Scientist: Let's begin with the starting design and how it sits. The target is a DUF739 family protein from Selenomonas, perhaps only one domain of it, and the binder is a 68-residue minibinder.
Target sequence: MKLVSFSYDKLRGKIREVFGTQDRFAEALGMSKSTLSQKLNNSSEFTQQEMMDSMRLLKQSLTQLDEYFFTPEVRKTE
Starting binder sequence: MEKIKKEMRKIKKQNLKNARKVKALVTELVDGNGGDLSQEETNVFFALQMIGTDLRAGAQILQILIDM

Co-folded model of the target and the binder:
């Protein structure tokens, strides 16, 4: 499914709620601001461990992980 | 094209039904282990997430084709 990117809208909202800024969330994950920005913009992928760590840091059940990291967006080709 | 779109709607509905079943399996896996997964269970967890994602993405692609 190479036409698919992921929406991180829910993740962005939760980061703001819990950490206030993406910079603070990146720091908690042990990743640079630039690296986090690239992942949130679909320029690189989150690793499995990064997703698991995110759920732990945001105090969210793993049953919700798909809503944060696996919300597919399929774009029309024009 | 009417018959093809009718079949696309059936496949889309089945994909979404199966995605809900996959989500139920993920929930059972997580809840059955109190939210603490072994490495083997983590591997299964992410494989199920990818299957569910593919089913939902396929349904979205079918909807785009139906709307053409």
């Amino acid at each position: 499914m190479k036409l698919v990117s992921f929406s991180y809208d829910k993740l962005r909202g939760k980061i703001r709620e819990v950490f206030g800024t993406q910079d603070r969330f990146a720091e908690a994950l042990g990743m640079s601001k630039s690296t986090l920005s690239q992942k949130l913009n679909n320029s690189s992928e989150f690793t499995q461990q990064e997703m698991m760590d995110s759920m732990r840091l945001l105090k969210q059940s793993l049953t919700q992980l798909d809503e944060y990291f696996f919300t597919p967006e399929v774009r029309k080709t024009e | 094209m009417e018959k093809i779109k009718k079949e696309m709607r059936k496949i889309k509905k089945q994909n979404l039904k199966n995605a809900r079943k996959v989500k139920a399996l993920v929930t059972e896996l997580v809840d059955g282990n109190g939210g603490d997964l072994s490495q083997e269970e983590t591997n299964v967890f992410f494989a199920l997430q990818m299957i569910g994602t593919d089913l939902r993405a396929g349904a979205q692609i079918l909807q785009i084709l139906i709307d053409m």

Colleague: Two binder helices do the work. On helix 1, Lys23 pairs with the target's Asp66 and Glu67 and hydrogen-bonds to the backbone of its Thr63, while Thr27 and Val30 sit nearby on Thr63 and Leu62. Leu37, in the loop, also covers Leu62. On helix 2, Phe45 and Phe46 face a greasy patch of target Leu62, Leu65, Met51, Met52 and Phe70. Further along, Arg56, Gln60, Ile61 and Ile64 follow the target strand around Pro72 and Val74. Everything here, structures and binding effects alike, is computed from models; no experiment has tested it.

Scientist: First trial, on the starting design: T27I/Q60V. Thr27 packs on the target's Thr63; Gln60 hydrogen-bonds to the backbone of target Pro72 and Val74. Does T27I/Q60V improve binding, or is it a liability?

Colleague: It improves predicted binding, so both substitutions carry forward. Ile27 stays on target Thr63, and Val60 now packs on target Val4, Pro72 and Val74. Perhaps the greasy contact at 60 makes up for the lost hydrogen bonds, but the pair can't be separated.

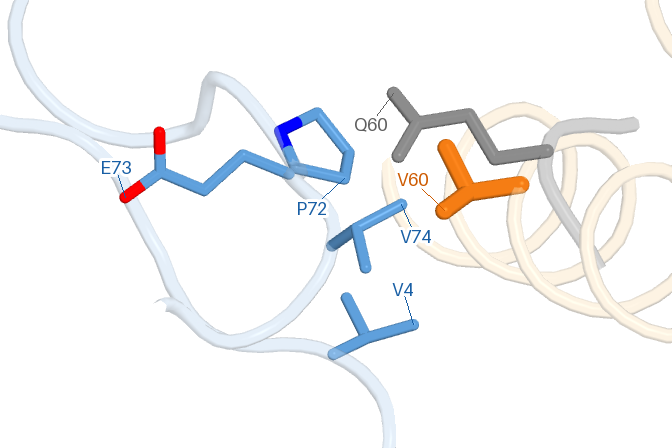
Close-up of Q60V beside target residues Val4, Pro72, Glu73 and Val74, with the old side chain gray, the new one orange and the target's residues blue. These views use one predicted model apiece and draw its polar contacts as dashes; the discussion ignores those that don't recur across predictions.

Scientist: Next, Q49E/R56D on that running best. Gln49 packs on the target's Phe70; Arg56 hydrogen-bonds to the backbone of Phe70 and packs on Pro72. If we introduced Q49E/R56D, should we expect the binder to improve?

Colleague: No, a predicted decline; the running best stays. Glu49 keeps Phe70 but brings a negative charge close to the target's Asp66, and Asp56 keeps only Pro72. Repulsion between like charges probably contributes.

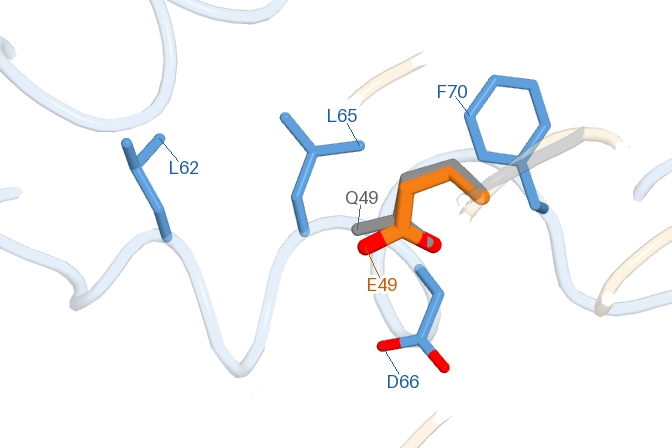
Close-up of Q49E with target residues Leu62, Leu65, Asp66 and Phe70.

Scientist: Then V30P/Q49H. Val30 packs on target Leu62 and Thr63, and Gln49 on Phe70. Could you say whether V30P/Q49H is a favourable change for binding the target?

Colleague: Unfavourable, and by a large margin in the predictions, so it is dropped. Pro30 holds no steady contact, His49 shifts to target Asp66, and the binder's Leu37 loses Leu62. Proline tends to disrupt helices, which may be why helix 1 loses its hold.

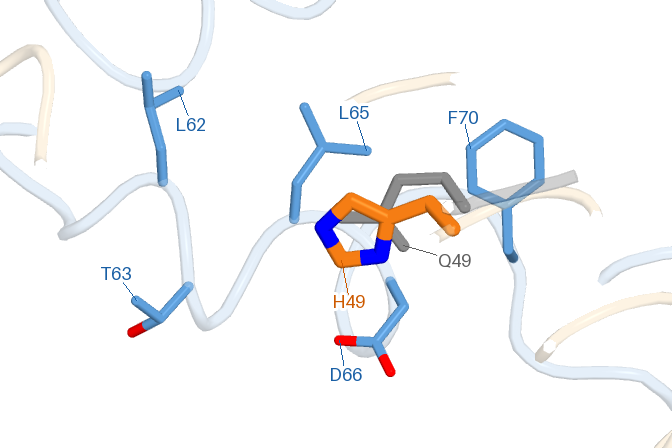
Close-up of Q49H with target residues Leu62, Thr63, Leu65, Asp66 and Phe70.

Scientist: Position 30 again, with a loop change: V30T/G35I. Val30 has the contacts just described; Gly35 only grazes the target's Leu62. Describe how the V30T/G35I variant binds the target compared with the running best.

Colleague: It is predicted to bind more weakly, so the running best is unchanged. Thr30 makes only light contact with target Leu62 and Thr63, and Ile35 finds nothing steady. Threonine is more polar than valine, which may suit Leu62 less well.

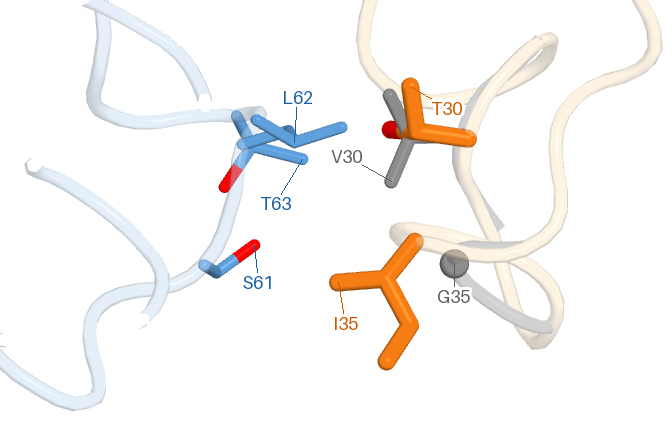
Close-up of V30T and G35I with target residues Ser61, Leu62 and Thr63.

Scientist: Now R56L/V60N. Arg56 holds the backbone of target Phe70 and packs on Pro72; Val60 packs on Val4, Pro72 and Val74. Were the binder to carry R56L/V60N, how would it fare against the target relative to the running best?

Colleague: Likely far worse, by the models, and it is not kept. Leu56 still packs on target Pro72 but cannot make the side-chain hydrogen bond. Asn60 only brushes Pro72 and Glu73. Losing arginine's polar group is a plausible part of the cost.

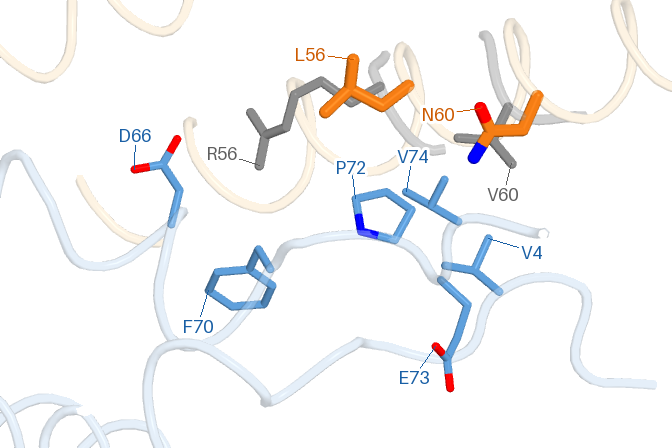
Close-up of V60N and R56L with target residues Val4, Asp66, Phe70, Pro72, Glu73 and Val74.

Scientist: The next trial is M50W/T53S. Met50 has no steady target contact in the running best; Thr53 packs on the target's Phe6 and Phe70. If we make M50W/T53S, do we lose affinity?

Colleague: No, a predicted gain, and both substitutions join the running best. Trp50 packs on target Phe6 and Phe70, while Ser53 keeps only Phe70. The large aromatic ring probably suits two phenylalanines, though serine's share is unknown.

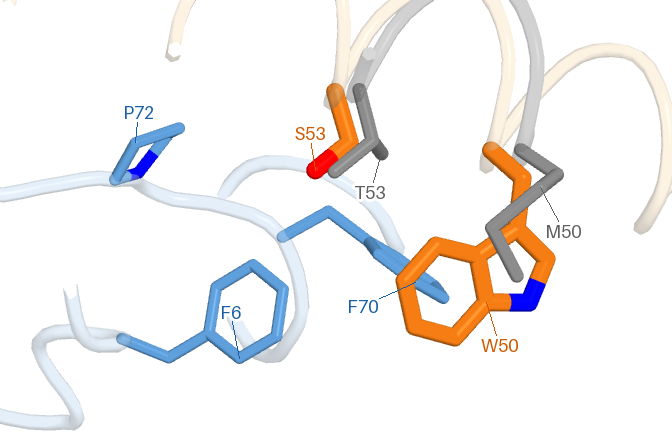
Close-up of T53S and M50W with target residues Phe6, Phe70 and Pro72.

Scientist: On that new running best, K23I/L37A. Lys23 forms salt bridges with target Asp66 and Glu67 and bonds to the backbone of Thr63; Leu37 packs on Leu62. Does K23I/L37A improve binding, or is it a liability?

Colleague: It's a serious liability in the predictions, and it goes no further. The model doesn't settle on a trustworthy placement, so new contacts can't be read. Isoleucine has no charge to offer the acidic pair, a likely factor.

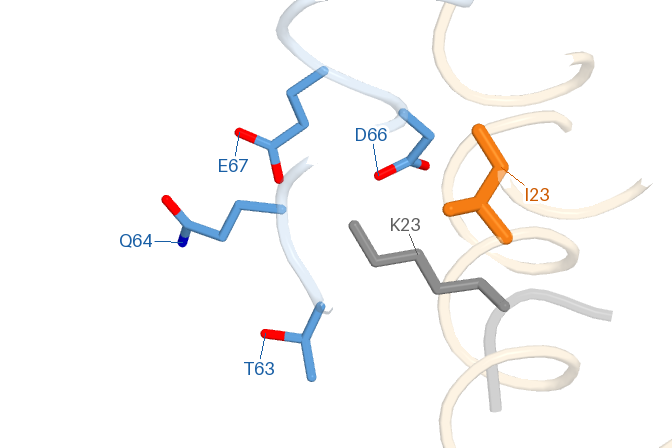
Close-up of K23I, laid onto the earlier design's pose, with target residues Thr63, Gln64, Asp66 and Glu67.

Scientist: And F45M/W50R? Phe45 packs on target Leu62 and Leu65, and Trp50 on Phe6 and Phe70. If we introduced F45M/W50R, should we expect the binder to improve?

Colleague: No, expect a steep predicted decline; the running best stands. Met45 keeps target Leu62 but not Leu65, Arg50 holds nothing steadily, and Val60 loses Pro72. A charged side chain is probably a poor replacement for an aromatic one beside Phe6 and Phe70.

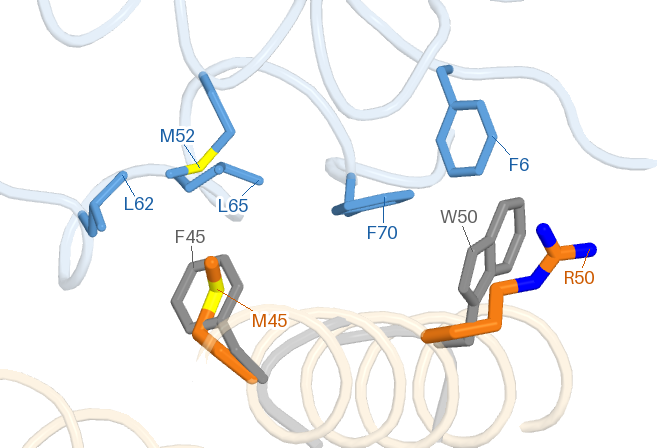
Close-up of F45M and W50R with target residues Phe6, Met52, Leu62, Leu65 and Phe70.

Scientist: K23N/S53T returns to two earlier positions. Lys23 has its salt bridges and backbone bond; Ser53 packs on the target's Phe70. Is K23N/S53T a favourable change for binding the target?

Colleague: Unfavourable, with a large predicted loss, so it is set aside. Asn23 just grazes target Asp66, although Thr53 regains Phe6 alongside Phe70. The missing positive charge at 23 is the likelier problem, but the pair was tried together.

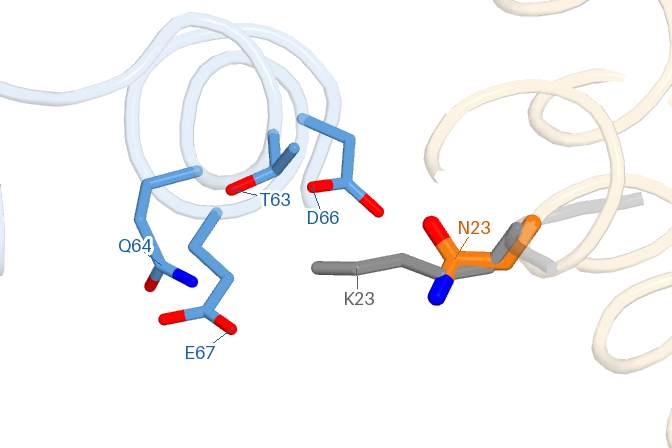
Close-up of K23N with target residues Thr63, Gln64, Asp66 and Glu67.

Scientist: Consider F46K/I64N. Phe46 packs on target Gln48, Met51, Met52, Leu65 and Phe70; Ile64 packs on Val74. Describe how the F46K/I64N variant binds the target compared with the running best.

Colleague: Far more weakly, according to the models, and it is rejected. Lys46 reaches only target Gln48 and Met52, with its own backbone hydrogen-bonding to Gln48. Asn64 stays on Val74. Arg56 trades its bond to Phe70's backbone for a salt bridge with target Asp66. Putting a charge into a greasy patch probably hurts.

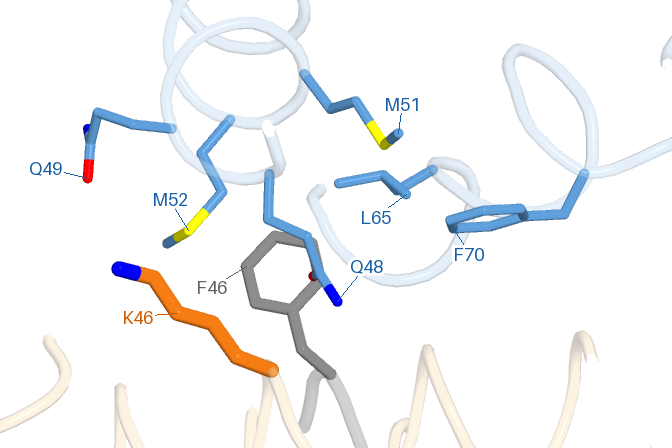
Close-up of F46K with target residues Gln48, Gln49, Met51, Met52, Leu65 and Phe70.

Scientist: F45D/Q49N is next. Phe45 covers target Leu62 and Leu65, and Gln49 packs on Phe70. Were the binder to carry F45D/Q49N, how would it fare against the target relative to the running best?

Colleague: Likely much worse, as predicted, so nothing carries over. The modelled placement is too uncertain to read contacts from. A charged aspartate is an unlikely partner for two leucines.

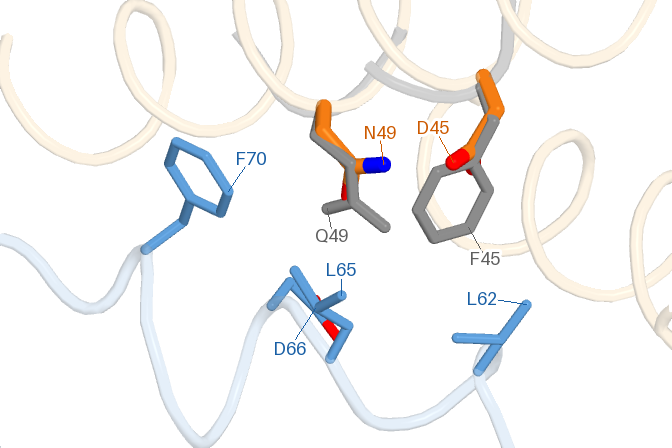
Close-up of Q49N and F45D, laid onto the earlier design's pose, with target residues Leu62, Leu65, Asp66 and Phe70.

Scientist: What about F45W/F46L, which keeps both positions greasy? Phe45 sits on target Leu62 and Leu65; Phe46 spans Gln48, Met51, Met52, Leu65 and Phe70. If we make F45W/F46L, do we lose affinity?

Colleague: Yes, predicted affinity falls sharply, and the running best remains. Again the pose is too uncertain to show new contacts. One side chain grows and its neighbour shrinks, so size may matter here as well as greasiness.

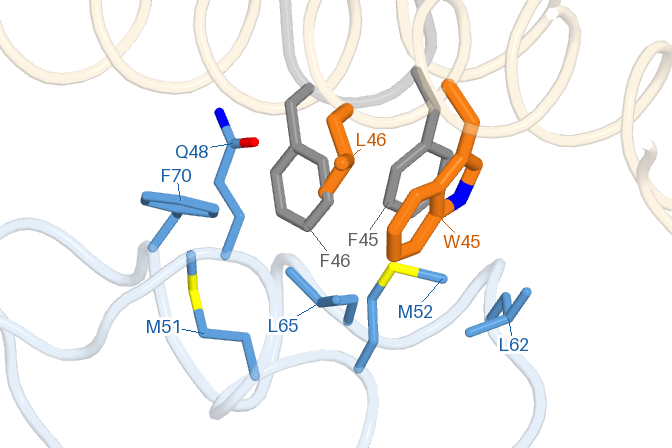
Close-up of F46L and F45W with target residues Gln48, Met51, Met52, Leu62, Leu65 and Phe70.

Scientist: Then I27S/F46W. Ile27 packs on target Thr63, and Phe46 has the broad contacts just listed. Does I27S/F46W improve binding, or is it a liability?

Colleague: It's a liability in the predictions, and it is not adopted. Ser27 scarcely meets target Thr63. Trp46 keeps every contact phenylalanine had, so position 46 alone doesn't explain the result. Elsewhere, Trp50 loses target Phe6, Ala57 loses Pro72 and Val60 loses Val74.

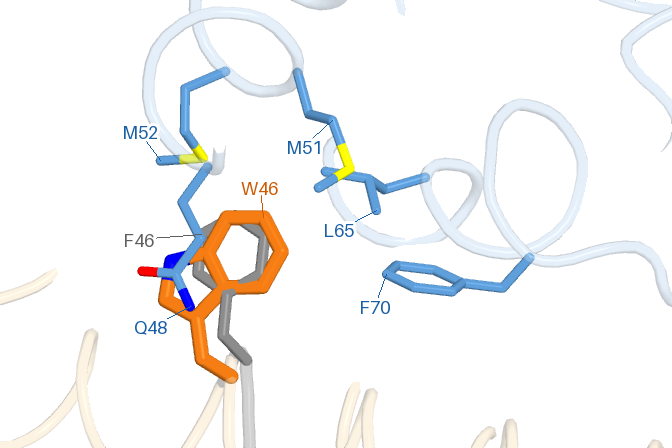
Close-up of F46W with target residues Gln48, Met51, Met52, Leu65 and Phe70.

Scientist: K23R/L37G keeps the positive charge at 23. Lys23 bonds to target Thr63's backbone and pairs with Asp66 and Glu67; Leu37 packs on Leu62. If we introduced K23R/L37G, should we expect the binder to improve?

Colleague: No, a decline is predicted, and the running best holds. Arg23 keeps the backbone bond and both salt bridges, but Gly37 has no steady contact. Glycine has no side chain to cover Leu62, which may account for some of the loss.

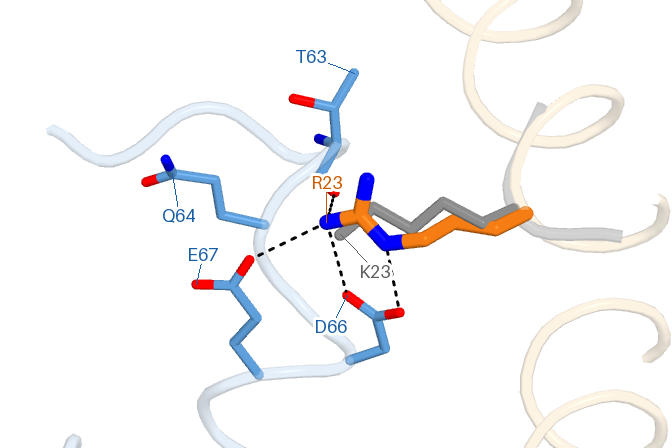
Close-up of K23R with target residues Thr63, Gln64, Asp66 and Glu67.

Scientist: E28M/V60Q would put the original glutamine back at 60. Glu28 has no steady target contact; Val60 packs on target Val4, Pro72 and Val74. Is E28M/V60Q a favourable change for binding the target?

Colleague: Favourable, by prediction, and both substitutions carry forward. Gln60 again hydrogen-bonds to the backbone of target Pro72 and Val74, and Ile61 packs on Val74. Met28 still touches nothing steadily, and Lys23 loses its salt bridge with Glu67. The recovered polar bonds may help, but methionine's part is unresolved.

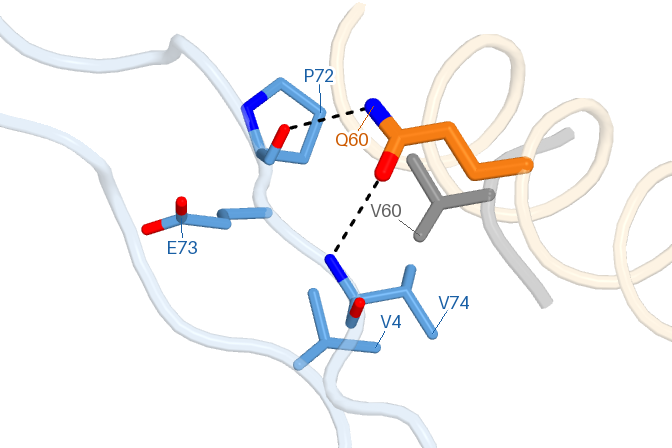
Close-up of V60Q with target residues Val4, Pro72, Glu73 and Val74.

Scientist: On this updated running best, S53I/Q60V. Ser53 packs on the target's Phe70; Gln60 holds the Pro72 and Val74 backbone. Describe how the S53I/Q60V variant binds the target compared with the running best.

Colleague: Much more weakly, in the models, so it is discarded. Ile53 gains target Phe6, and Val60 packs on Val4 and Pro72. Meanwhile Phe46 loses Phe70, Gln49 loses Asp66 and Trp50 loses Phe6. The bulkier isoleucine may crowd its neighbours.

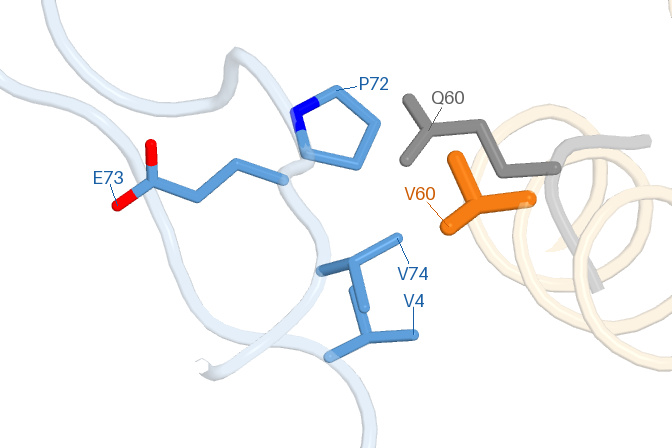
Close-up of Q60V with target residues Val4, Pro72, Glu73 and Val74.

Scientist: Now D31H/F46L. Asp31 barely meets target Thr63; Phe46 spans Gln48, Met51, Met52, Leu65 and Phe70. Were the binder to carry D31H/F46L, how would it fare against the target relative to the running best?

Colleague: Likely worse, on the predictions, so the running best is kept. His31 changes little at Thr63, while Leu46 retains only target Gln48. Binder residues Thr42 and Phe45 pick up Met52. Leucine is smaller and has no ring, so it probably covers less of the patch.

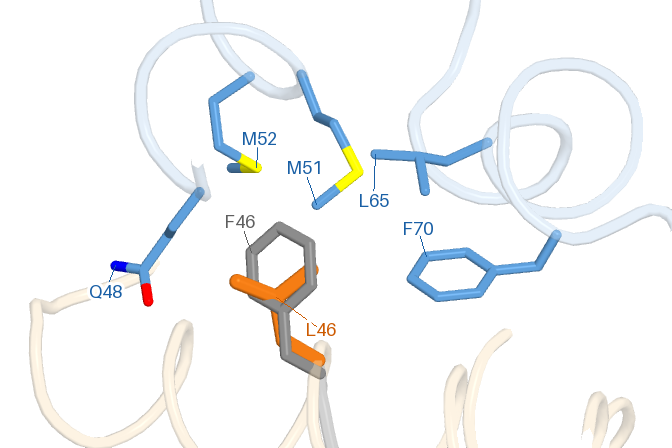
Close-up of F46L with target residues Gln48, Met51, Met52, Leu65 and Phe70.

Scientist: Which design is the overall best, then?

Colleague: The one from the E28M/V60Q trial. Against the start it carries T27I, E28M, M50W and T53S, with Gln60 back to the original, and it is predicted to bind far better than the starting design.
Final binder sequence: MEKIKKEMRKIKKQNLKNARKVKALVIMLVDGNGGDLSQEETNVFFALQWIGSDLRAGAQILQILIDM

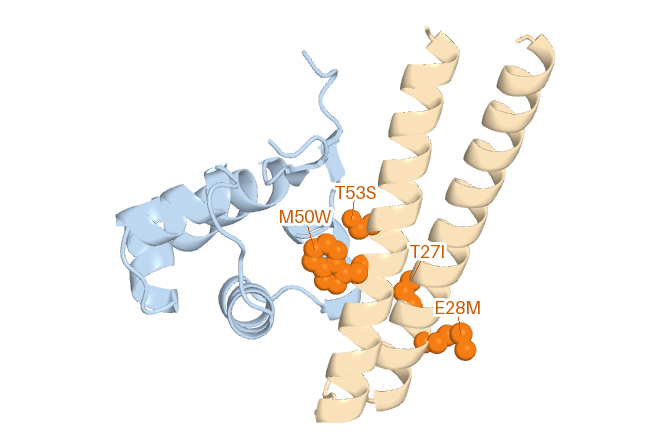
The whole final complex, with the target pale blue, the binder pale orange and the side chains that differ from the start shown as orange spheres.

Scientist: What does this target want from a binder?

Colleague: The predictions favor an aromatic pair at 45 and 46 over the target's Leu62, Leu65 and methionines. Every replacement tried there lost, though always alongside another substitution. Phenylalanine is the safest choice at both, and charge looks especially unwise. Tryptophan at 50 suits target Phe6 and Phe70; arginine there does not.

At 23, keep lysine for the acidic Asp66 and Glu67. Uncharged replacements fared far worse, and arginine also lost, though beside L37G. Keep valine at 30 and leucine at 37 to cover Leu62, and avoid proline in that helix. Isoleucine at 27 is favored over serine, with the same doubt about partners.

Arginine at 56 is worth keeping for its bond to Phe70's backbone, and so is glutamine at 49, where an acid would face Asp66. At 60, glutamine and valine each appear in an improved design, so the choice between them is open; asparagine looks poor. Keep 53 small, and leave isoleucine at 64. These are lessons from models, most of them drawn from paired substitutions, so each deserves a test on its own.